# Side-chain replacements in a nanobody against acyl carrier protein

The target is an acyl carrier protein from Prevotellaceae.

Target sequence: MSRQQEIAQIVLEILEEPISEKSINEIINSQNITDMGMTSLNMVMFIVELENKYDCKIDITGLCTKDMHTVAGWCKLIDKVITK

Starting nanobody, numbered sequentially along the chain: EVQLVESGGGLVQPGGSLRLSCAASGGGISRAVMGWFRQAPGKEREFVAAIYSGIDLTAYADSVKGRFTISADNSKNTAYLQMNSLKPEDTAVYYCAKMSGVHDVDWGQGTLVTVSS

Here is the predicted structure of the unmutated complex.
């Protein structure tokens, strides 16, 4: 499973939505995952799930809002953290 | 085993303040989301506030924004909820939660807050 698919699956789990190739692709292609029903608690839990899955620490201070809206943005951030 | 002990509930008049505490044992809170939920009689348990203290990331229900403040002290393994400008509709049993993952939630036994004249 690609990194983008892994992150999209976490979004679906938090939203309690069915996981399928179609729903994963809908999340991956979303321009703003917060428009898909992500509450502020959901966003906090999302960050915790990412840290647990990739055994990393995410520094969200200074992140632009656009990167936090997309799977690709989060994937880019995670890839930077886990490569060093 | 994770245990959560809430304290600080009680009877208070409208416009008053209370500070709730949630002391955790059996695991640290620094890698978990600490939260407060509440349940009024005849209603479902609802989210109030959460904090991920590793980066001081907080979330609040719209109904409590500006009135309630969540905080945590990792050295005391304790989360707090400062409740100001209390209203009768805030009357509920308040539960502390330690959310280590989407499906890994530990609950306290609750502390009663009654806001009444």
């Amino acid at each position: 499973m690609s990194r983008q698919q892994e992150i999209a699956q976490i979004v679906l789990e938090i939203l309690e939505e069915p996981i399928s190739e179609k729903s994963i692709n809908e999340i991956i292609n979303s321009q703003n995952i917060t428009d898909m029903g992500m509450t502020s608690l959901n966003m906090v839990m999302f960050i915790v799930e990412l840290e647990n899955k990739y055994d990393c620490k995410i520094d969200i201070t200074g992140l632009c809002t656009k990167d936090m809206h997309t799977v690709a943005g989060w994937c880019k951030l995670i890839d930077k953290v886990i490569t060093k | 085993e994770v245990q959560l002990v809430e304290s600080g509930g009680g009877l208070v008049q409208p416009g008053g303040s209370l500070r709730l505490s949630c002391a955790a044992s059996g695991g640290g809170i620094s890698r978990a989301v600490m939260g407060w939920f509440r349940q009024a009689p005849g209603k479902e348990r609802e989210f109030v506030a959460a904090i991920y203290s590793g980066i001081d990331l907080t979330a609040y229900a719209d109904s409590v924004k500006g009135r309630f403040t969540i905080s945590a002290d990792n050295s005391k393994n304790t989360a707090y909820l400062q409740m100001n400008s209390l209203k009768p509709e805030d009357t509920a049993v308040y539960y502390c939660a330690k959310m280590s993952g989407v499906h890994d939630v530990d609950w306290g036994q609750g502390t009663l807050v009654t806001v009444s004249s």

Every structure and binding outcome here comes from prediction, and none from measurement.

## CDR3 and its neighbouring loops

Trial 1 puts serine in place of Ala32 and arginine in place of Gly101. Modelled against the target, this variant shows essentially no change in affinity. Position 32, in CDR1, makes no lasting target contact with either residue. In CDR3, Gly101 only grazes the target's Met45 and Glu49, whereas arginine forms a salt bridge with Glu49, and the binder's Val102 now reaches the target's Glu13. An exposed salt bridge may barely repay the cost of displacing water. The starting design remains the parent sequence, the best so far and the basis for the next trial.

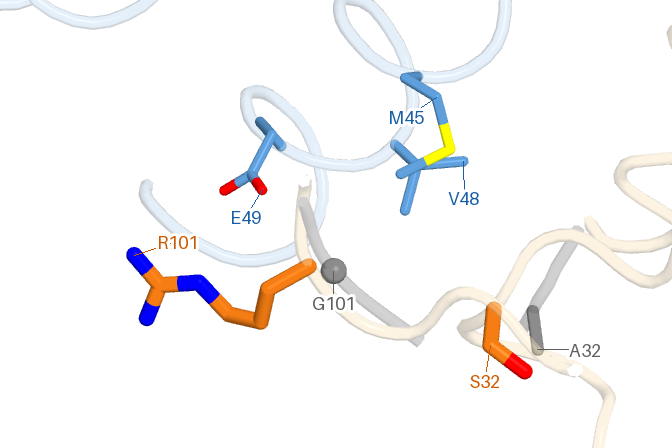
Arginine in place of Gly101 and serine in place of Ala32, with the target's Met45, Val48 and Glu49; old side chains are gray, new ones orange and target residues blue. Each close-up shows one of several predicted models, with close polar atoms joined by dashes; the description keeps to bonds found in a majority of the models.

Trial 2 brings phenylalanine in place of Leu57 and isoleucine in place of Val102. Once both are in the sequence, predicted affinity is higher. Ile102 keeps valine's contacts with the target's Ile14 and Glu49, including a backbone hydrogen bond to Glu49, and its extra carbon extends the packing to Glu13 and Met45. In CDR2, Phe57 stays against the target's Val44 but trades Ile60 for Ser40. Fuller nonpolar packing at 102 is a plausible cause, though neither replacement is tested alone. This variant becomes the parent sequence.

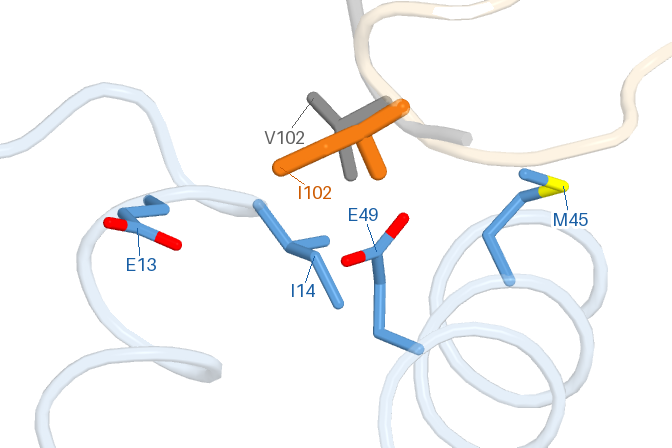
Isoleucine in place of Val102, with the target's Glu13, Ile14, Met45 and Glu49.

Introduced alone in trial 3, methionine in place of Gly101 is a large setback for predicted binding. Glycine lies lightly against the target's Met45, Val48, Glu49 and Asn52, while the methionine variant cannot be placed reliably on the target. The contacts leave this unexplained, and size alone is an unlikely answer, since arginine fitted here earlier.

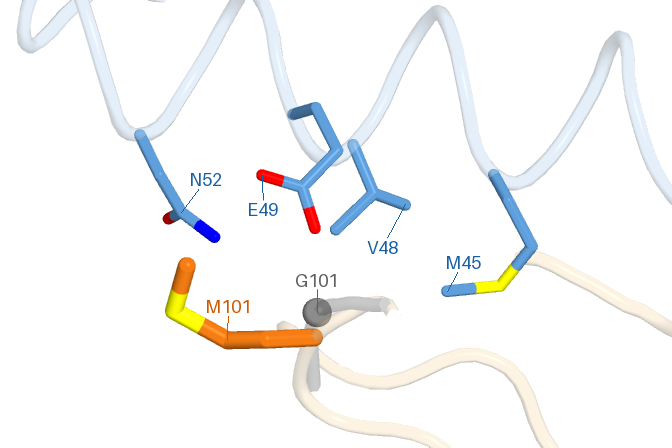
Methionine in place of Gly101, with the target's Met45, Val48, Glu49 and Asn52.

Trial 4 has lysine in place of Ser100 and serine in place of Gly101. I read the prediction as a non-event for binding. Position 100 hydrogen-bonds to the target's Asn52 through its backbone, which lysine supplies just as serine does. Ser101 brushes the same residues as glycine, and the parent sequence stays.

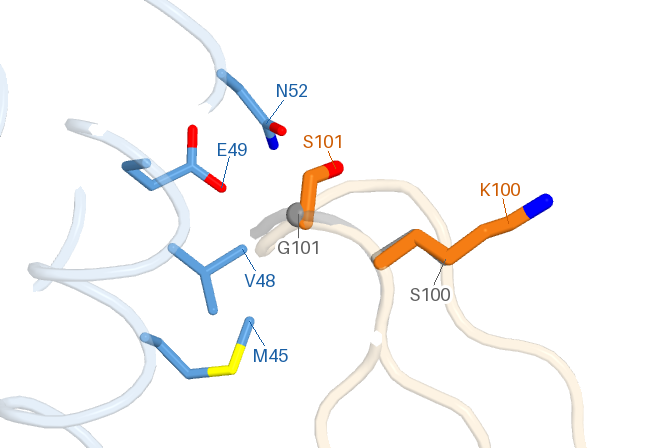
Lysine in place of Ser100 and serine in place of Gly101, with the target's Met45, Val48, Glu49 and Asn52.

## CDR2 and the surface around the target's Glu51

In the trial 5 variant, with tyrosine in place of Gly54, the modelled interaction is strengthened. Glycine, lacking a side chain, hardly meets the target's Lys57. Tyrosine rests against both Glu51 and Lys57 and adds a backbone hydrogen bond to Lys57. Those charged residues have nonpolar stems, which probably give the flat ring a surface to cover. Tyr54 joins the parent sequence.

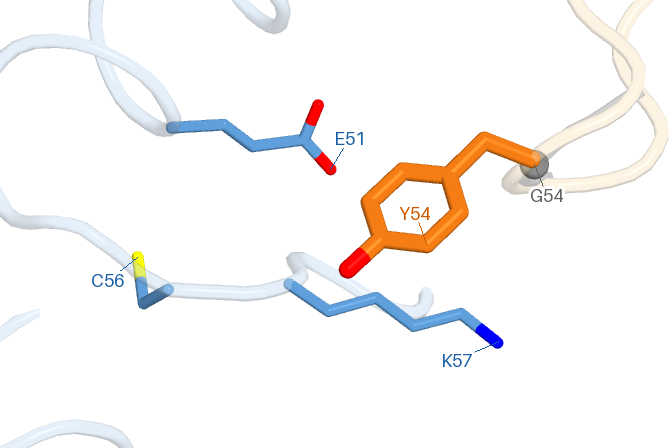
Tyrosine in place of Gly54, with the target's Glu51, Cys56 and Lys57.

In trial 6, glutamate in place of Tyr52 with serine in place of Ala59 greatly weakens predicted binding. The binder's Tyr52 covers the target's Val44, Val48 and Glu51 and hydrogen-bonds to Glu51, while Ala59 just skims the target's Ser40. No dependable complex emerges for the variant. Glutamate would remove the ring and bring negative charge near Glu51, making it the likelier cause.

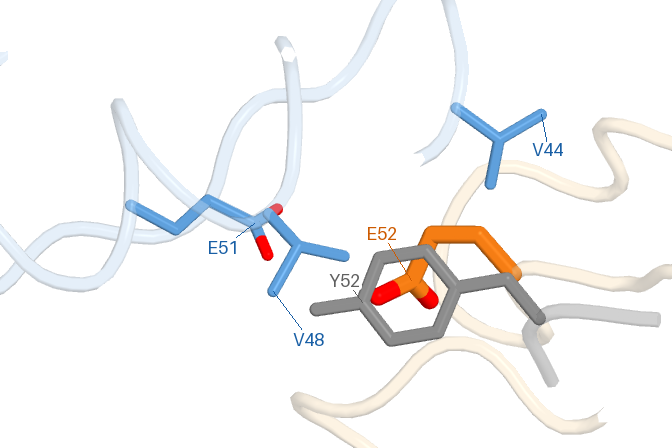
Glutamate in place of Tyr52, with the target's Val44, Val48 and Glu51.

Trial 7 tests asparagine in place of Tyr52 alone. Modelled against the target, it shows a large loss in affinity. Again the binding mode is unresolved, so a change at 52 is enough, even without added charge. Asparagine can form hydrogen bonds, but is probably too short and polar to cover the target's valines and reach Glu51.

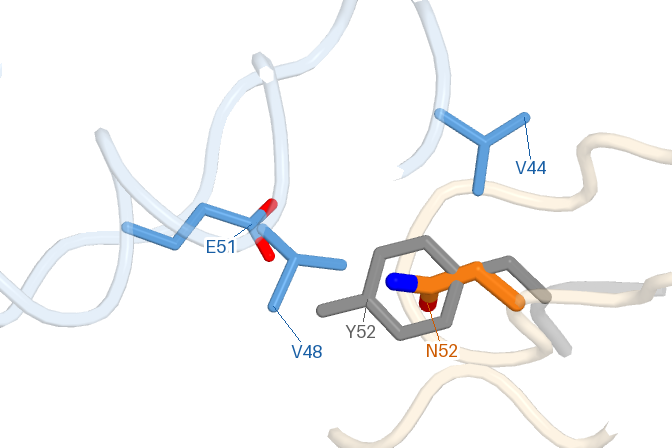
Asparagine in place of Tyr52, with the target's Val44, Val48 and Glu51.

Trial 8 puts leucine in place of Phe57, restoring the starting residue, and alanine in place of Ser100. With both present, computed affinity is higher. Leu57 lies against the target's Val44 and Ile60, a natural match for a branched nonpolar side chain. The binder's Ala59 takes over the contact with the target's Ser40, while its Ile55 leaves Ile60. Ala100 keeps the backbone bond to the target's Asn52. The credit cannot be divided, and both replacements enter the parent sequence.

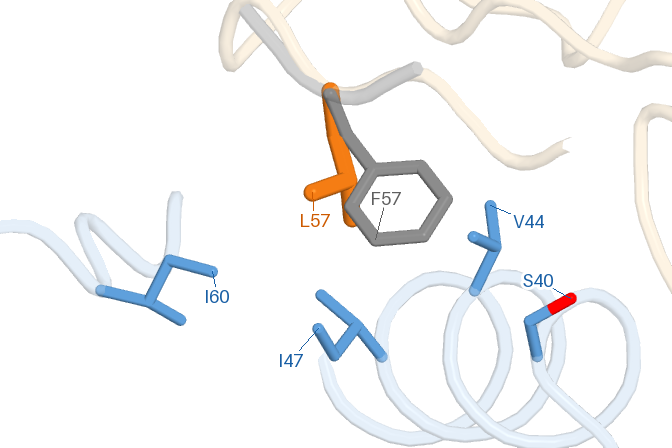
Leucine in place of Phe57, with the target's Ser40, Val44, Ile47 and Ile60.

## CDR3 beside the target's Glu49

Introduced together in trial 9, arginine in place of Gly101 and leucine in place of Ile102 are about neutral for predicted binding. Arg101 forms its salt bridge with the target's Glu49 and leans on Asn52, but the binder's Ala100 loses its backbone bond to Asn52. Leu102 keeps isoleucine's contacts except for the target's Met45. Gains and losses may cancel, and the parent sequence is retained.

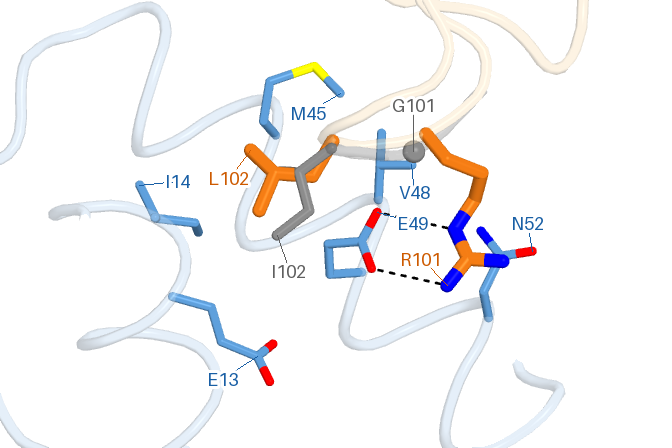
Arginine in place of Gly101 and leucine in place of Ile102, with the target's Glu13, Ile14, Met45, Glu49 and Asn52.

Trial 10 isolates serine in place of Gly101. As I read the model, it makes no real difference to binding. Like glycine, serine only skirts the target's Met45, Val48, Glu49 and Asn52. The loop apparently does not need glycine's flexibility, but the hydroxyl adds nothing evident, so Gly101 stays.

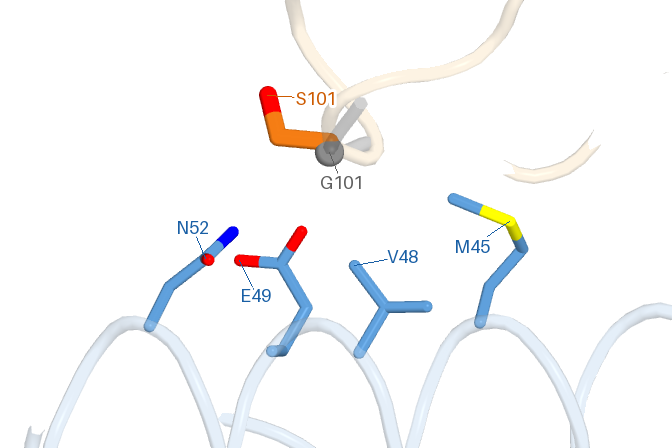
Serine in place of Gly101, with the target's Met45, Val48, Glu49 and Asn52.

## The loops across the target's helical face

In the trial 11 variant, with leucine in place of both Tyr52 and Ile102, the predicted interaction is greatly weakened. Leu52 still covers the target's Val44 and Val48 but loses Glu51, hydrogen bond included, and Leu102 again misses Met45. The binder's Ile55 leaves the target's Ile47 and Lys57, while its Arg31 bonds to the backbone of the target's Cys56 and comes close to the like charge of Lys57. Since Leu102 was tolerated in trial 9, suspicion falls on position 52, where nonpolar contact alone seems insufficient.

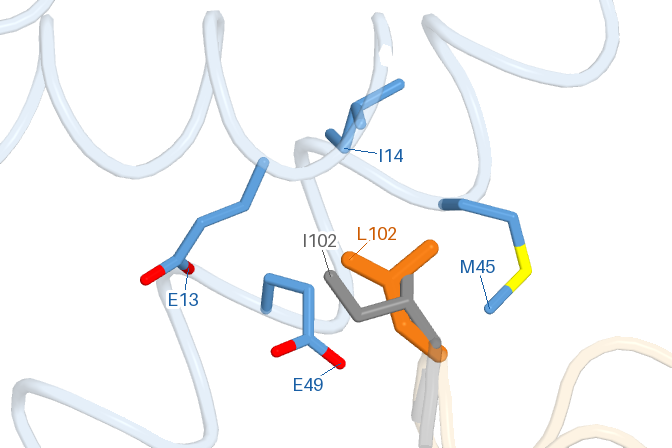
Leucine in place of Ile102, with the target's Glu13, Ile14, Met45 and Glu49.

In trial 12, tryptophan in place of Val33 with phenylalanine in place of Tyr52 sharply weakens modelled binding. Val33, in CDR1, normally nestles against the target's Val44 and Met45, but this variant finds no trustworthy placement. Tryptophan may crowd that spot, and phenylalanine lacks the hydroxyl to bond with the target's Glu51. Either could be responsible.

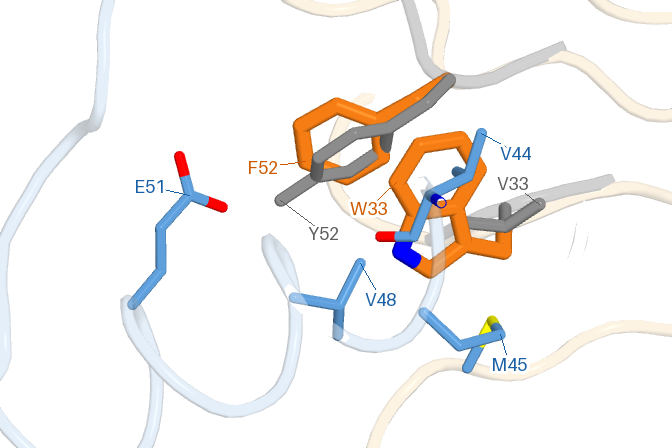
Tryptophan in place of Val33 and phenylalanine in place of Tyr52, laid onto the parent sequence's pose, with the target's Val44, Met45, Val48 and Glu51.

Trial 13 combines arginine in place of Tyr54 with valine in place of Ile102. Against the target, this variant shows a loss in computed affinity. Arg54 forms a salt bridge with the target's Glu51 and bonds to the backbone of Ile58. It still touches the target's Lys57, but the backbone bond there is gone. Val102 gives up the target's Glu13 and Ile14, and the binder's Tyr52 and framework Phe37 lose the target's Val44 and Leu41, respectively. The new polar contacts seem not to cover the lost packing.

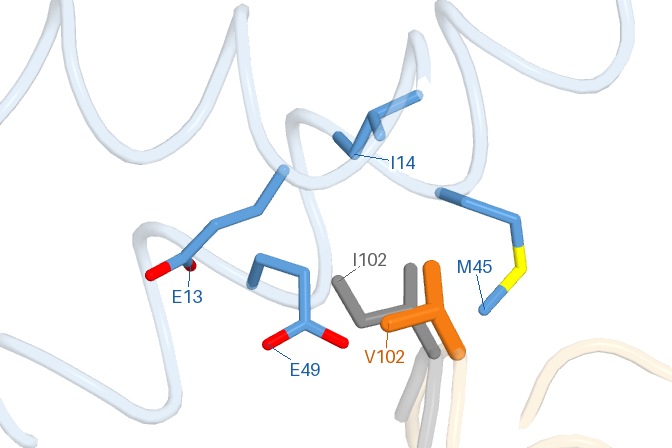
Valine in place of Ile102, with the target's Glu13, Ile14, Met45 and Glu49.

Trial 14 has phenylalanine in place of both Tyr52 and Leu57. Once these are in the sequence, expected affinity is far lower. Phe52 loses the target's Glu51 and Val48 and sits against Val44 and Ile47, while Phe57 keeps only Ile60. The binder's Val33 shifts from the target's Val44 and Met45 to Val48. An earlier parent sequence accommodated Phe57, which suggests that tyrosine's hydroxyl helps hold the interface in register.

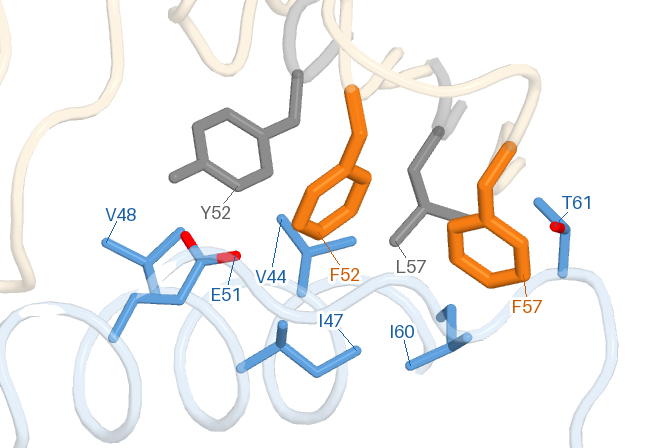
Phenylalanine in place of Tyr52 and Leu57, with the target's Val44, Ile47, Val48, Glu51 and Ile60.

Introduced in trial 15, tryptophan in place of Tyr52 and aspartate in place of Leu57 are a large setback for predicted binding. The model settles on no credible arrangement. Tryptophan probably cannot reproduce tyrosine's bond to the target's Glu51, and aspartate would put a charge against the nonpolar Val44 and Ile60. Their effects cannot be separated.

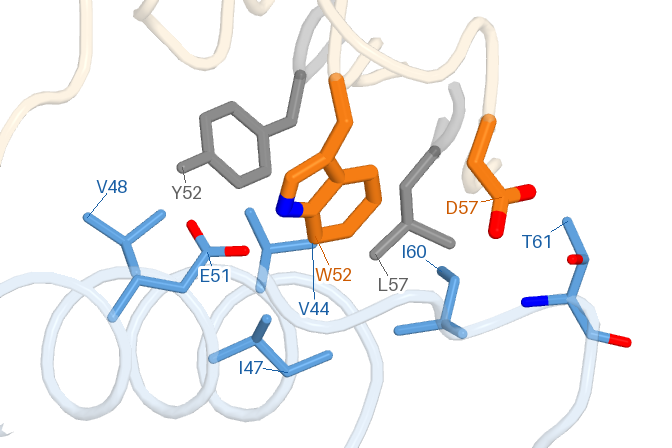
Tryptophan in place of Tyr52 and aspartate in place of Leu57, with the target's Val44, Val48, Glu51 and Ile60.

Trial 16 pairs arginine in place of Tyr54 with tyrosine in place of Leu57. I read the prediction as a loss for binding. Tyr57 meets the target's Val44 and Ile60, as leucine does. Arg54 again gains bonds to the target's Glu51 and Ile58 while giving up the backbone bond to Lys57, and the binder's Ile55 moves from that lysine to Ile60. The resemblance to trial 13 points toward Arg54, without isolating it.

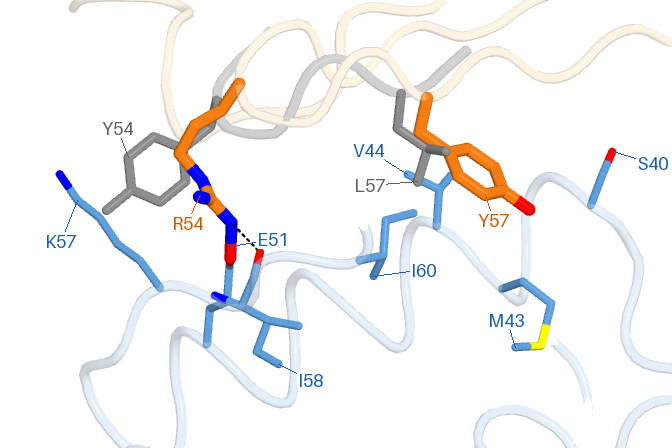
Arginine in place of Tyr54 and tyrosine in place of Leu57, with the target's Val44, Glu51, Lys57, Ile58 and Ile60.

## The target's acidic residues

In the trial 17 variant, with lysine in place of Ile102, the computed interaction is weakened. Lysine keeps the contacts with the target's Ile14 and Glu49, bonds to the backbone of Ile14 and reaches Glu16 for a salt bridge. However, it abandons Glu13 and Met45. Despite the surrounding acids, this site appears to value compact nonpolar bulk above a flexible, charged chain.

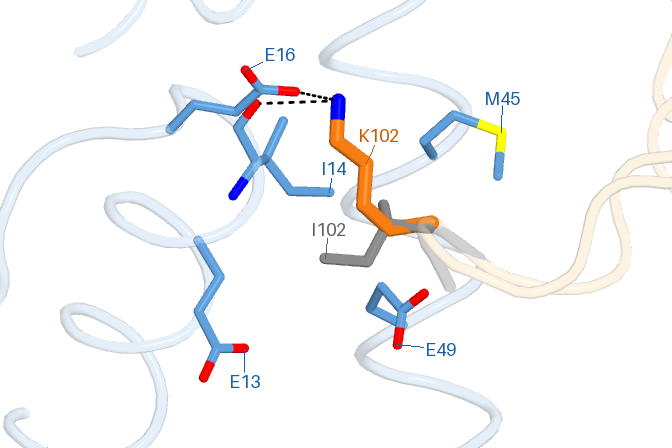
Lysine in place of Ile102, with the target's Glu13, Ile14, Glu16, Met45 and Glu49.

In trial 18, arginine in place of both Tyr54 and Gly101 greatly weakens predicted binding. The arginines form salt bridges with the target's Glu51 and Glu49, respectively. Meanwhile the backbone bond to the target's Lys57 disappears, and the binder's Phe37, Tyr52 and Ile55 lose the target's Leu41, Val44 and Ile47, in that order. Satisfying both charges may pull the binder off its nonpolar contacts.

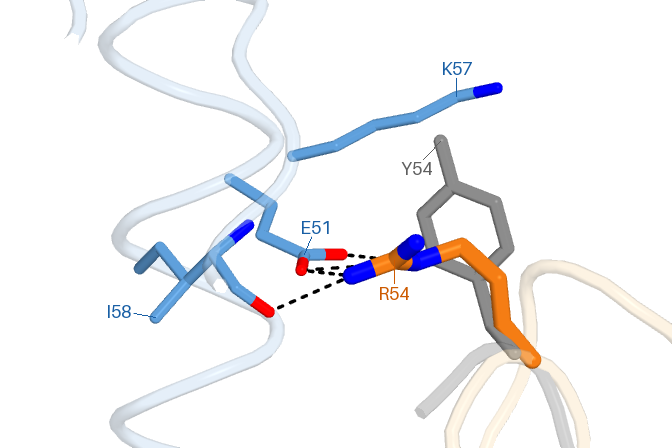
Arginine in place of Tyr54, with the target's Glu51, Lys57 and Ile58.

Trial 19 tests serine in place of Tyr52. Modelled against the target, the variant shows a large loss in affinity. No convincing complex is obtained. Serine keeps a hydroxyl, but presumably needs the ring to carry it out to the target's Glu51 and to cover Val44 and Val48.

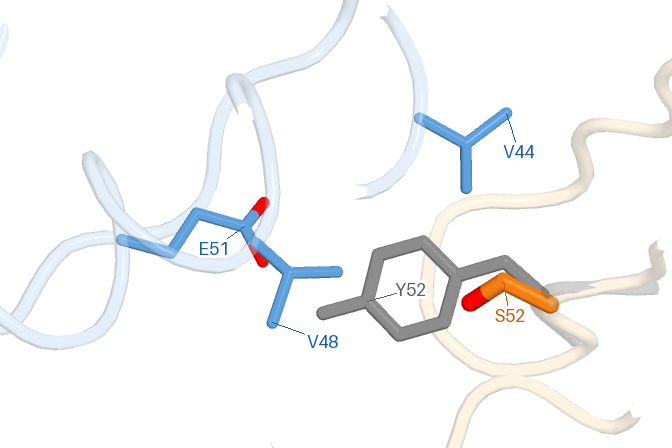
Serine in place of Tyr52, with the target's Val44, Val48 and Glu51.

## The whole interface

The best design is the parent sequence from trial 8, with tyrosine in place of Gly54, alanine in place of Ser100 and isoleucine in place of Val102. Its interface is modelled with confidence, and its predicted binding is far better than that of the starting design.

Final nanobody: EVQLVESGGGLVQPGGSLRLSCAASGGGISRAVMGWFRQAPGKEREFVAAIYSYIDLTAYADSVKGRFTISADNSKNTAYLQMNSLKPEDTAVYYCAKMAGIHDVDWGQGTLVTVSS

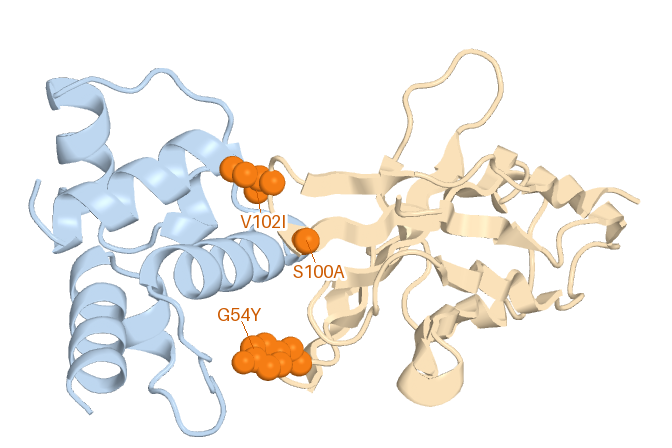
The final complex, with the target pale blue, the binder pale orange and the side chains that differ from the start as orange spheres.

The predictions favor a binder that covers the target's nonpolar helical face and secures it with well-placed hydrogen bonds. The binder's Tyr52 is central, with its ring over the target's Val44 and Val48 and its hydroxyl bonded to Glu51. Every variant lacking it fares far worse. Tyrosine is also favored at 54, against the target's Glu51 and Lys57, and isoleucine at 102, against Glu13, Ile14, Met45 and Glu49.

Nonpolar binder side chains complete the surface: Val33 and Met99 on the target's Met45, Phe37 and Phe47 on Leu41, Ile55 on Ile47, and Leu57 on Val44 and Ile60, though several of these are never varied. Position 100 works through its backbone, so alanine suffices, and glycine or serine serves at 101.

The predictions argue against replacing Tyr52, and against methionine at 101 or lysine at 102. Arginine at 54, tryptophan at 33 and aspartate at 57 are suspect, although each appears only alongside another replacement. Above all, they discourage trading packing for charge: no variant that adds a salt bridge to this target's glutamates improves predicted binding.